The target was a bacterial isochorismatase.

Target sequence: MLRRDDAALVVVDVQEAFRKVIPDFDEIAAKTATLVEGARILGVPTIVTEQYPKGLGTTVSEAGIDGHPVLEKTVFAASQADGFDLQGRTQVMVCGIEAHVCVHQTVEDLSSKGVEVHLLTDAVSSRDPHNKQIAIERAKQAGAIPTTTEMALLELCQRAGTPEFKEVQRLIK

Starting antibody Fv, with heavy and light chains each numbered sequentially: VH: QVQLQESGPGLVKPSETLSLTCTVSGFSIRGQILHWVRQAPGKGLEWLGVIPPFGRTTYNTPFTSRLTISVDTSKNQFSLKLSSVTAADTAVYYCARFKSGALDHWGQGTLVTVSS VL: EIVLTQSPDFQSVTPKEKVTITCRASQSLFEYAHWYQQKPDQSPKLLIKHSDELESGIPSRFSGSGSGTDFTLTINSLEAEDAATYYCQQDIRSKATFGQGTKLEIK

Here is the predicted structure of the unmutated complex.
Amino acid sequence: MLRRDDAALVVVDVQEAFRKVIPDFDEIAAKTATLVEGARILGVPTIVTEQYPKGLGTTVSEAGIDGHPVLEKTVFAASQADGFDLQGRTQVMVCGIEAHVCVHQTVEDLSSKGVEVHLLTDAVSSRDPHNKQIAIERAKQAGAIPTTTEMALLELCQRAGTPEFKEVQRLIK
Amino acid sequence: QVQLQESGPGLVKPSETLSLTCTVSGFSIRGQILHWVRQAPGKGLEWLGVIPPFGRTTYNTPFTSRLTISVDTSKNQFSLKLSSVTAADTAVYYCARFKSGALDHWGQGTLVTVSS
Amino acid sequence: EIVLTQSPDFQSVTPKEKVTITCRASQSLFEYAHWYQQKPDQSPKLLIKHSDELESGIPSRFSGSGSGTDFTLTINSLEAEDAATYYCQQDIRSKATFGQGTKLEIK
């Protein structure tokens, strides 16, 4: 189960170039914004990557990552980007694009290093939905835990009635 | 039908606070991105700031000490407050919705004159 | 802190002519520049997004092109109603800037 003191959020490549080619892009960007704000409320650190922004553009405004440093990369795995640092965190929530490329290789890399990976299945996507489907199956085979935005944030809250739960509840309603 | 409507006092005294409201219809402002932009008479467009989805407001650098942008989801309204105004703040003020990469709908604008 | 410089500032134009307006950015925008039209005493109106994507309801005589630092708005056969001020805009990392504007008037 996700714990605030052990978890980090990794936002993978939610960039302008994907806007026209990912069928559910608007939903992925919105889920990303919910996850980023939920993580901030709960004290969970966020790492943001961009693949070759000269060619793919920057992270979209809809993703709500303002104020977070961005790691630029040309390797596919976000966890291999220069400056990637979990700061001792042992649980990682992964969201972003594409599910079968950068997300997939990030999940495989983190899992091979013994990190407990939680894959946000409602916040990952690919231009071909079949590739997303296979990427989720590969993540499970690697030991990653499939989850959703609401499930992950509520696991981090653990109980109702707290100030932080009320803030998270407003995000996910 | 998406609509944005700016409202507020047309005249504000120097050194006081300019307050404007953008009322929207045709969509919920919850988690939406709105920008404030102004245009001094005979001048070009000047960006003031943006409210991102669920995140922190970003302001144009010259305004960071005087400008507050906020949202009231229960009233479907965005608000702007600009403190310590001078004649240089006389402008038409617009609110605009950001969707799918650009400012796709703009309010009609409201003129605010800063004068004694 | 991206500065957008438009050219020309002003142009007197004849109906049916092809008109070209340019926008130069102080750093790369990739493909993410947008164009707006503002007629006298009206609000700005989105014409083109992402350099070349025509907004729904905009006449096909308008087109856009460019990437990196150089962007162009083209009106292929000017109509009298196109007399307006045109602005390019960018919003990389949620900080927007506008060009200074290009005013088109009918001769």

All structures and binding effects described here came from computation, not from measurement.

The first candidate carried heavy Thr58Lys in CDR-H2, where the threonine only grazed target Asp66. Predicted binding was stronger, and this became the working design. The lysine lay against Asp66 and formed a salt bridge with it, while heavy Pro53 gained contact with target Gly64. A longer, positively charged side chain probably suited a carboxylate that threonine could hardly reach.

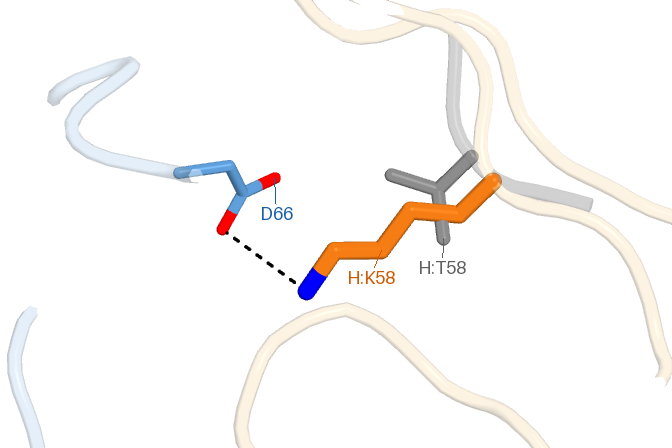
Heavy Thr58Lys beside target Asp66, with the old side chain gray, the new one orange and the target residue blue. In every panel, a dashed line is a polar contact in that particular model; the description keeps to bonds found in a majority of the models.

Heavy Phe98His changed a CDR-H3 ring that rested on target Ser61. The modelled interaction got weaker, so phenylalanine stayed. Histidine hydrogen-bonded to target Ser61 and Glu62, and the light chain gained contacts with target Glu16, Lys20 and Gly55. The new hydrogen bonds may not have repaid the cost of removing a polar ring from water.

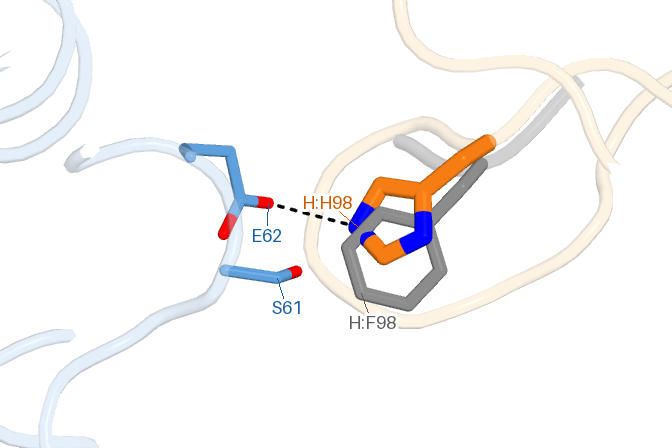
Heavy Phe98His with target Ser61 and Glu62.

Heavy Phe98Trp enlarged the same ring next to target Ser61. This was a far poorer predicted binder than the working design and was dropped. It could not be placed reliably on the target, which suggested, without showing it, that the indole was too bulky for the site.

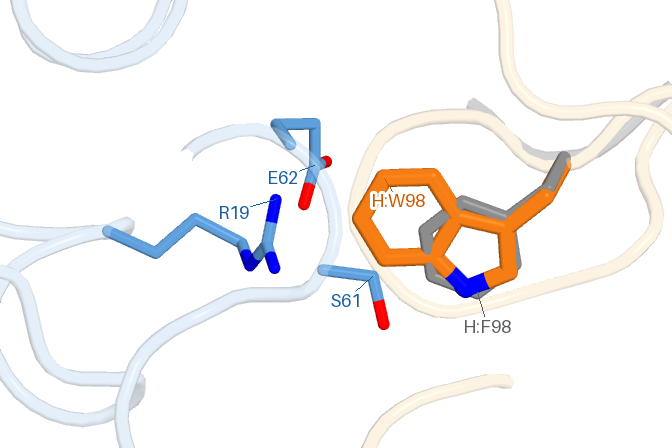
Heavy Phe98Trp laid onto the earlier design's pose, with target Arg19, Ser61 and Glu62.

In CDR-L3, light Arg93Gly removed a side chain that formed a salt bridge with target Glu50 and lay along target Thr58. The mutation was computed to be highly unfavorable, and arginine was retained. No dependable binding arrangement emerged. Glycine could supply neither the charge nor the packing, and it may also have loosened the loop.

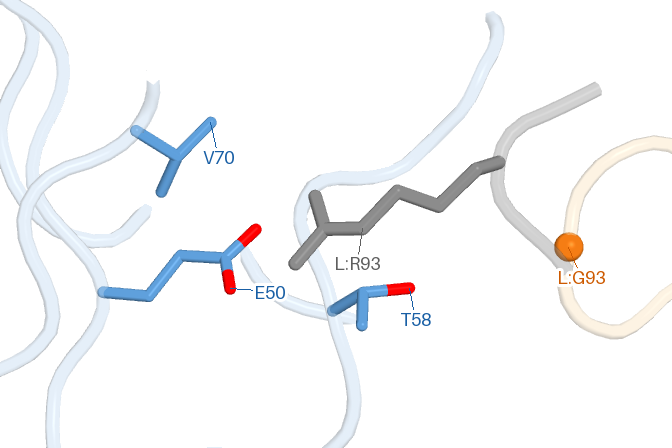
Light Arg93Gly with target Glu50, Thr58 and Val70.

Light Phe30Arg replaced a CDR-L1 ring that sat against target Pro53, Lys54 and Gly57. Predicted binding was much weaker, and the candidate was set aside. Its position on the target was uncertain, though a positive charge close to Lys54 was a plausible source of trouble.

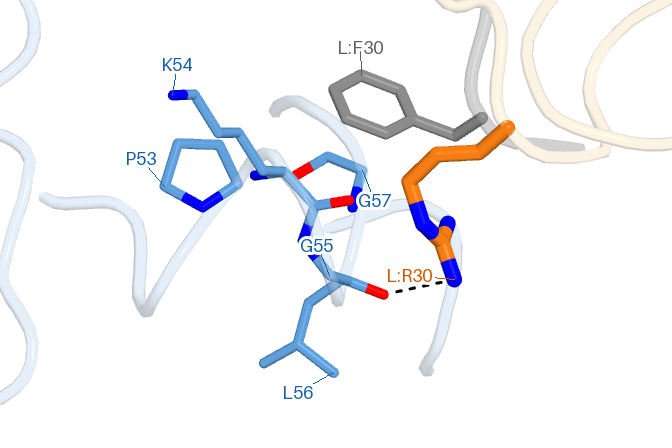
Light Phe30Arg with the target stretch from Pro53 to Gly57.

Light Phe30Leu exchanged that ring, with its contacts to target Pro53, Lys54 and Gly57, for a branched aliphatic group. The candidate was a better predicted binder and became the working design, now carrying heavy Lys58 and light Leu30. Leucine nestled against target Lys54 and Gly55. Taken with the arginine result, this suggested that the glycine-rich stretch suited a compact, nonpolar partner.

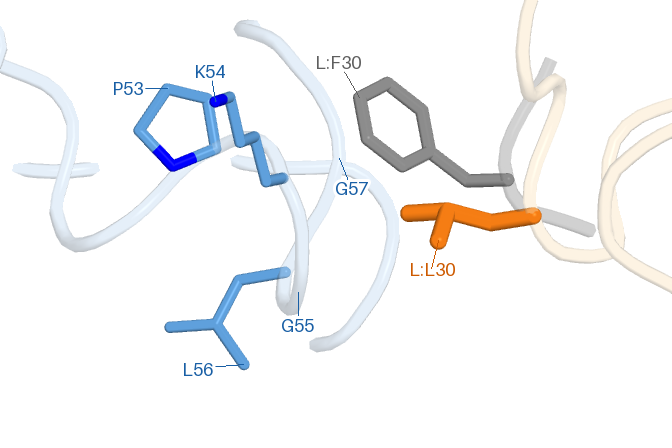
Light Phe30Leu with the target stretch from Pro53 to Gly57.

Heavy Phe54Leu made the same exchange in CDR-H2, where the ring touched Ala33, Glu37 and Leu171 on the target's helices. Here the modelled interaction got weaker, and the mutation was not kept. Leucine held those contacts and added target Thr34, but heavy Pro53 lost target Gly64, and light Glu53 no longer leaned on target Lys20. A broad, flat ring probably covered this helical surface better.

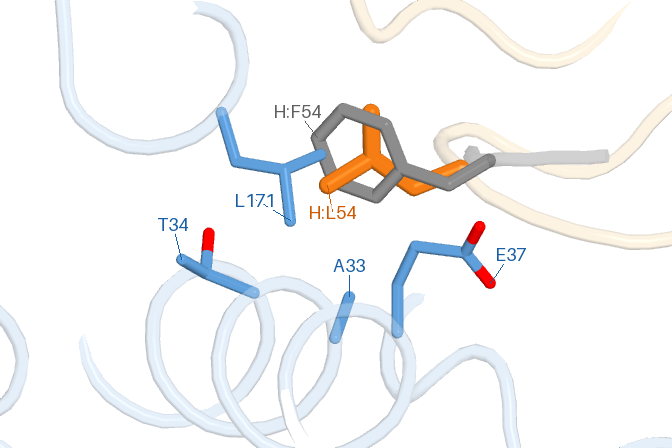
Heavy Phe54Leu with target Ala33, Thr34, Glu37 and Leu171.

Heavy Phe54Arg put a charged side chain in place of the ring on target Ala33, Glu37 and Leu171. It was computed to be very unfavorable, leaving the working design as it was. Arginine touched the same residues, and heavy Pro53 again lost target Gly64, so the contacts alone did not explain so large a drop. With no salt bridge to Glu37, the charge may have been costly to hold against nonpolar Ala33 and Leu171.

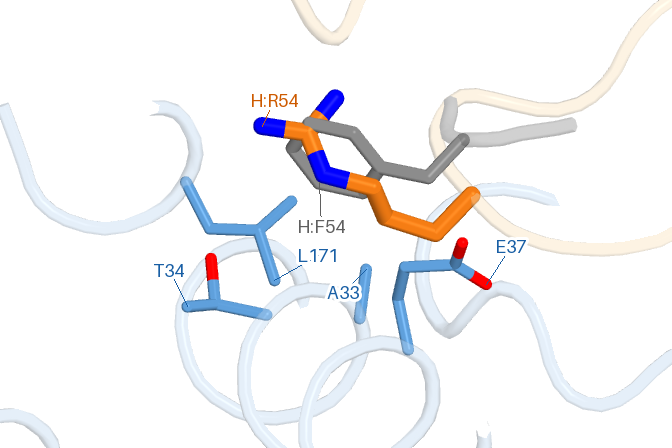
Heavy Phe54Arg with target Ala33, Thr34, Glu37 and Leu171.

Heavy Ser100Arg lengthened a CDR-H3 residue that only brushed target Arg19, Asp26 and Glu62. Predicted binding was about the same, and serine stayed. Arginine did form a salt bridge with Asp26, but the cost of ordering a flexible side chain, or the nearness of positive Arg19, may have cancelled the benefit.

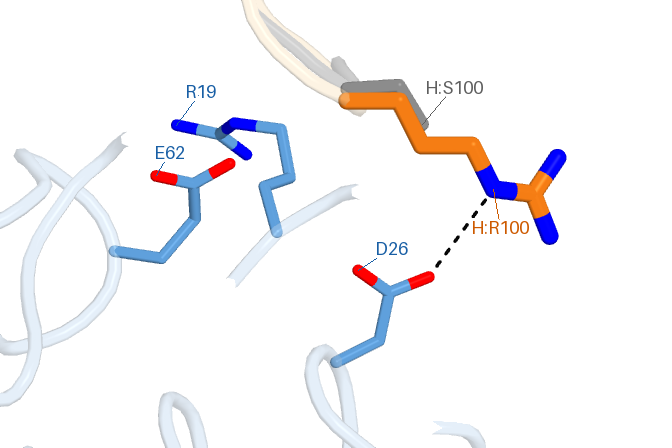
Heavy Ser100Arg with target Arg19, Asp26 and Glu62.

Heavy Arg56Gln neutralized a CDR-H2 residue in marginal contact with target Asp66. The modelled interaction was essentially unchanged, and the mutation was not carried forward. Glutamine found no consistent partner on the target, so neither side chain seemed to contribute much there.

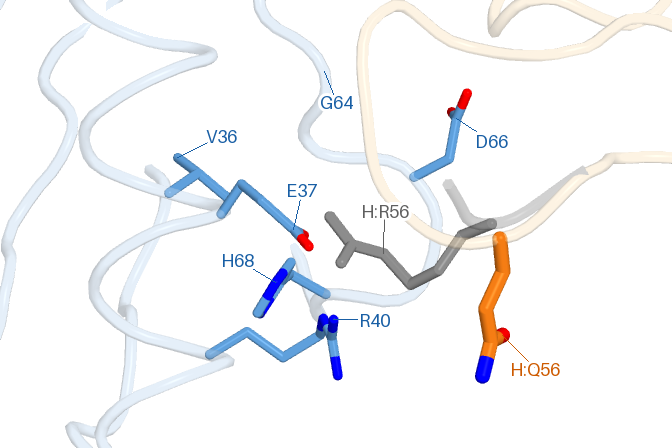
Heavy Arg56Gln with target Val36, Glu37, Arg40, Gly64, Asp66 and His68.

Light Tyr32Leu altered CDR-L1, where the tyrosine lay on target Glu16 and hydrogen-bonded to the backbone of target Ala17. The result was a poorer predicted binder, which was discarded. Leucine still touched Glu16 but lacked the hydrogen bond. Light His50 gained packing against target Lys20, and light Asp52 a salt bridge to it, apparently too little to make up for losing the ring or its hydroxyl.

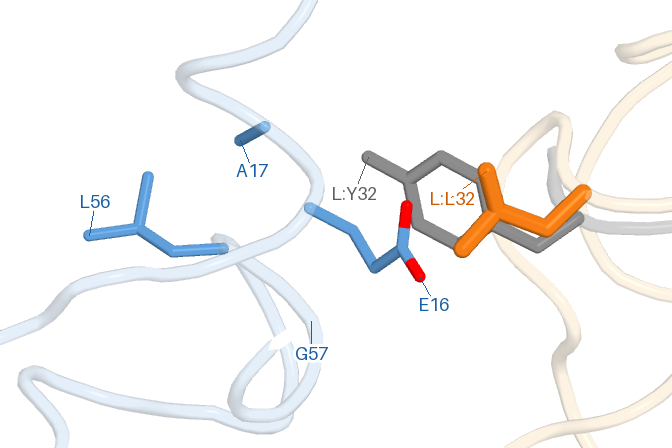
Light Tyr32Leu with target Glu16, Ala17, Leu56 and Gly57.

Light Tyr32Phe removed only the hydroxyl from the tyrosine that contacted target Glu16 and Ala17. The mutation was computed to be roughly neutral, and tyrosine remained. Phenylalanine stayed against Glu16 without the bond to Ala17, and light Ser94 lost its hydrogen bond to target Asp66. Set beside the leucine result, this implied that the aromatic ring mattered more than the hydroxyl.

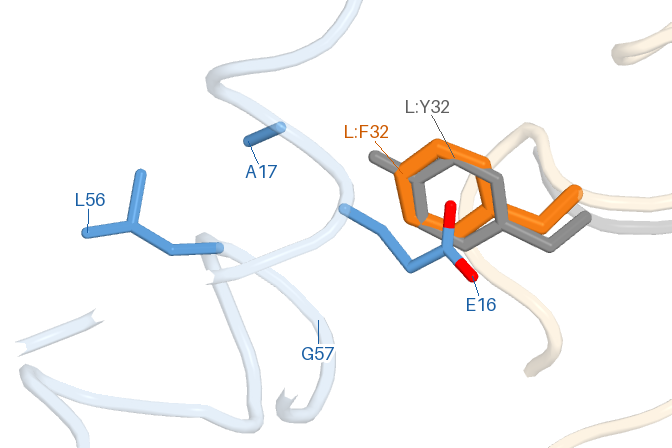
Light Tyr32Phe with target Glu16, Ala17, Leu56 and Gly57.

Light Arg93Lys substituted another positive residue for the arginine that paired with target Glu50 and rested on target Thr58. The modelled interaction got far weaker, so arginine was kept. Lysine made no salt bridge and only skimmed Thr58. Since glycine had also fared badly, the site seemed to need arginine's reach and flat guanidinium group, beyond charge alone.

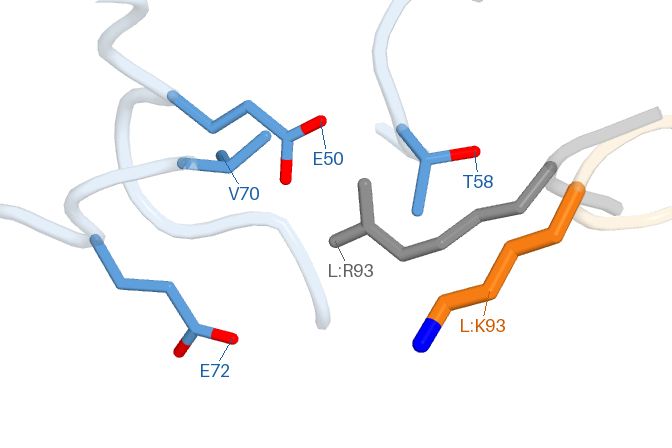
Light Arg93Lys with target Glu50, Thr58, Val70 and Glu72.

Heavy Phe98Met swapped the ring, which now lay against both target Ser61 and Glu62, for a flexible nonpolar chain. Predicted binding was weaker, and the working design stood. Methionine held no stable contact with the target. The backbone of heavy Ser100 gained a hydrogen bond to Glu62, but light Asp91 came near the like-charged target Glu16, and light Glu53 lost its packing against target Lys20. Hydrophobicity without the ring's shape appeared insufficient.

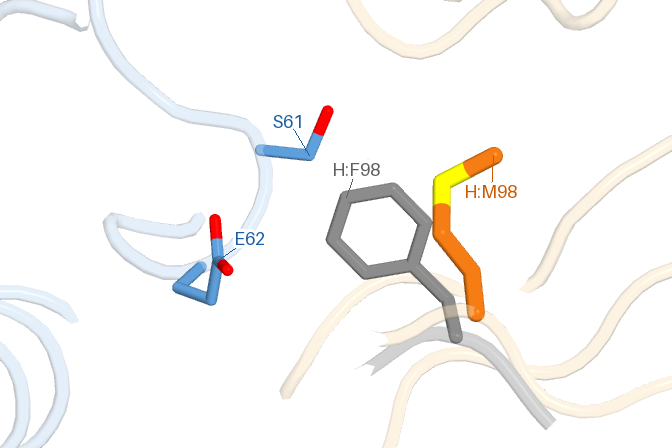
Heavy Phe98Met with target Ser61 and Glu62.

Heavy Phe98Ser put a small polar residue where the ring met target Ser61 and Glu62. This candidate was a much poorer predicted binder and was not kept. Serine had no lasting target contact, and the shifts seen with methionine recurred. In addition, heavy Pro53 lost target Gly64, while heavy Arg30 gained a hydrogen bond to the backbone of target Lys173. Serine probably left even more of the ring's space unfilled.

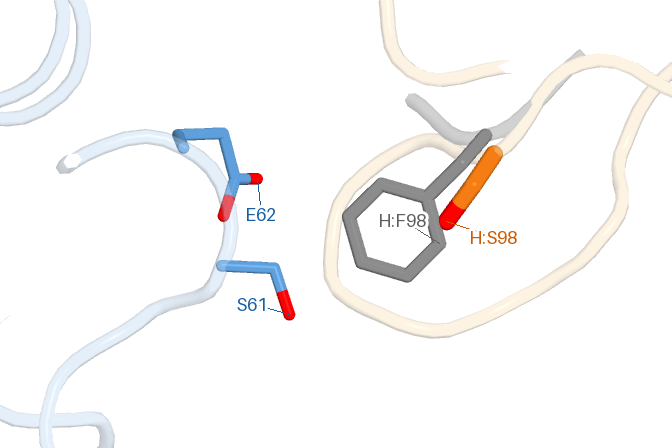
Heavy Phe98Ser with target Ser61 and Glu62.

Heavy Pro52Phe replaced a CDR-H2 proline that scarcely reached target Asp66. The mutation was computed to be favorable and joined the working design. The new ring lay against Asp66, and heavy Phe54 gained target Thr34, although heavy Pro53 lost target Ala33, Glu62 and Gly64. The loop may have resettled, trading proline contacts for more useful aromatic packing.

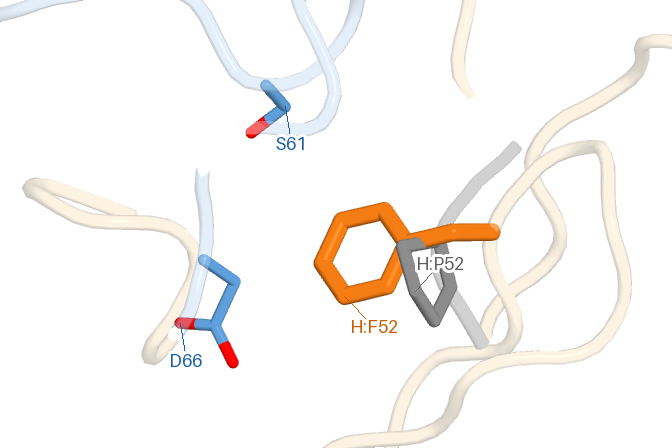
Heavy Pro52Phe with target Ser61 and Asp66.

Heavy Phe98Ser was then made in the new working design, whose Phe98 still rested on target Ser61 and Glu62. Predicted binding was again far weaker, and phenylalanine stayed. This time no trustworthy placement on the target was found. The added ring at heavy position 52 apparently could not stand in for the one at 98.

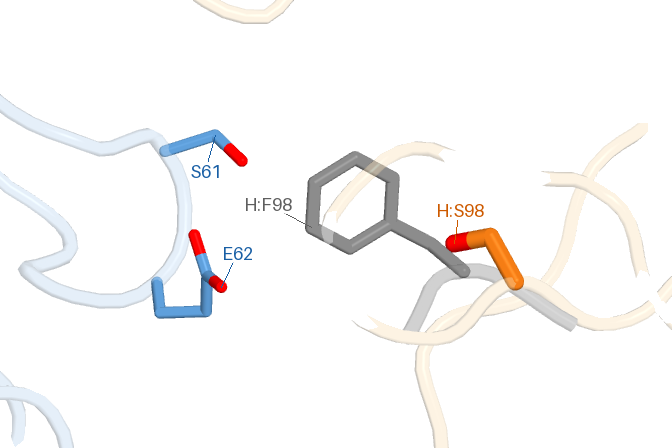
Heavy Phe98Ser beside target Ser61 and Glu62.

The best design overall carried heavy Pro52Phe/Thr58Lys and light Phe30Leu. It was a far better predicted binder than the starting Fv, and its interface was modelled with confidence.

Final sequence: VH: QVQLQESGPGLVKPSETLSLTCTVSGFSIRGQILHWVRQAPGKGLEWLGVIFPFGRTKYNTPFTSRLTISVDTSKNQFSLKLSSVTAADTAVYYCARFKSGALDHWGQGTLVTVSS VL: EIVLTQSPDFQSVTPKEKVTITCRASQSLLEYAHWYQQKPDQSPKLLIKHSDELESGIPSRFSGSGSGTDFTLTINSLEAEDAATYYCQQDIRSKATFGQGTKLEIK

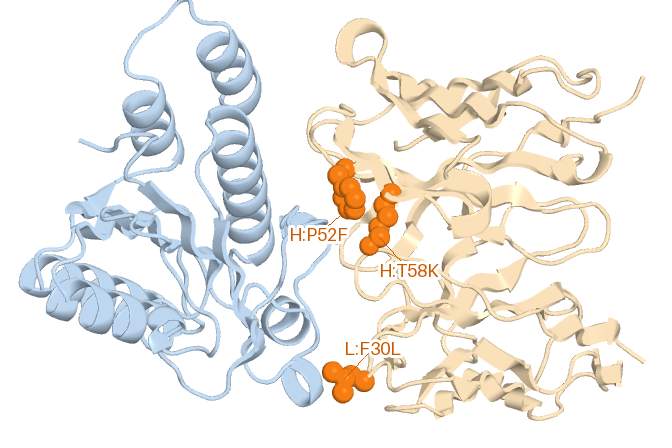
The whole final complex, with the target pale blue, the binder pale orange and the side chains that differ from the start as orange spheres.

Against this target, the predictions favored an interface carried by aromatic rings and well-placed positive charges. The positions most sensitive to change preferred phenylalanine at heavy 98 against target Ser61 and Glu62, phenylalanine at heavy 54 on the helical patch around target Ala33 and Leu171, and arginine specifically at light 93 for target Glu50. Light 32 did best with a ring against target Glu16, either tyrosine or phenylalanine. The predicted gains came from phenylalanine at heavy 52 and lysine at heavy 58, both engaging target Asp66, and from a compact leucine at light 30 beside target Lys54 and Gly55.

The predictions disfavored arginine at heavy 54 or light 30, leucine in place of the rings at heavy 54 and light 32, and glycine or even lysine at light 93. At heavy 98, the larger, smaller, more polar and more flexible replacements all weakened modelled binding. Extra hydrogen bonds and salt bridges were not rewarded in themselves, and the fit of each side chain to its patch appeared to count for more.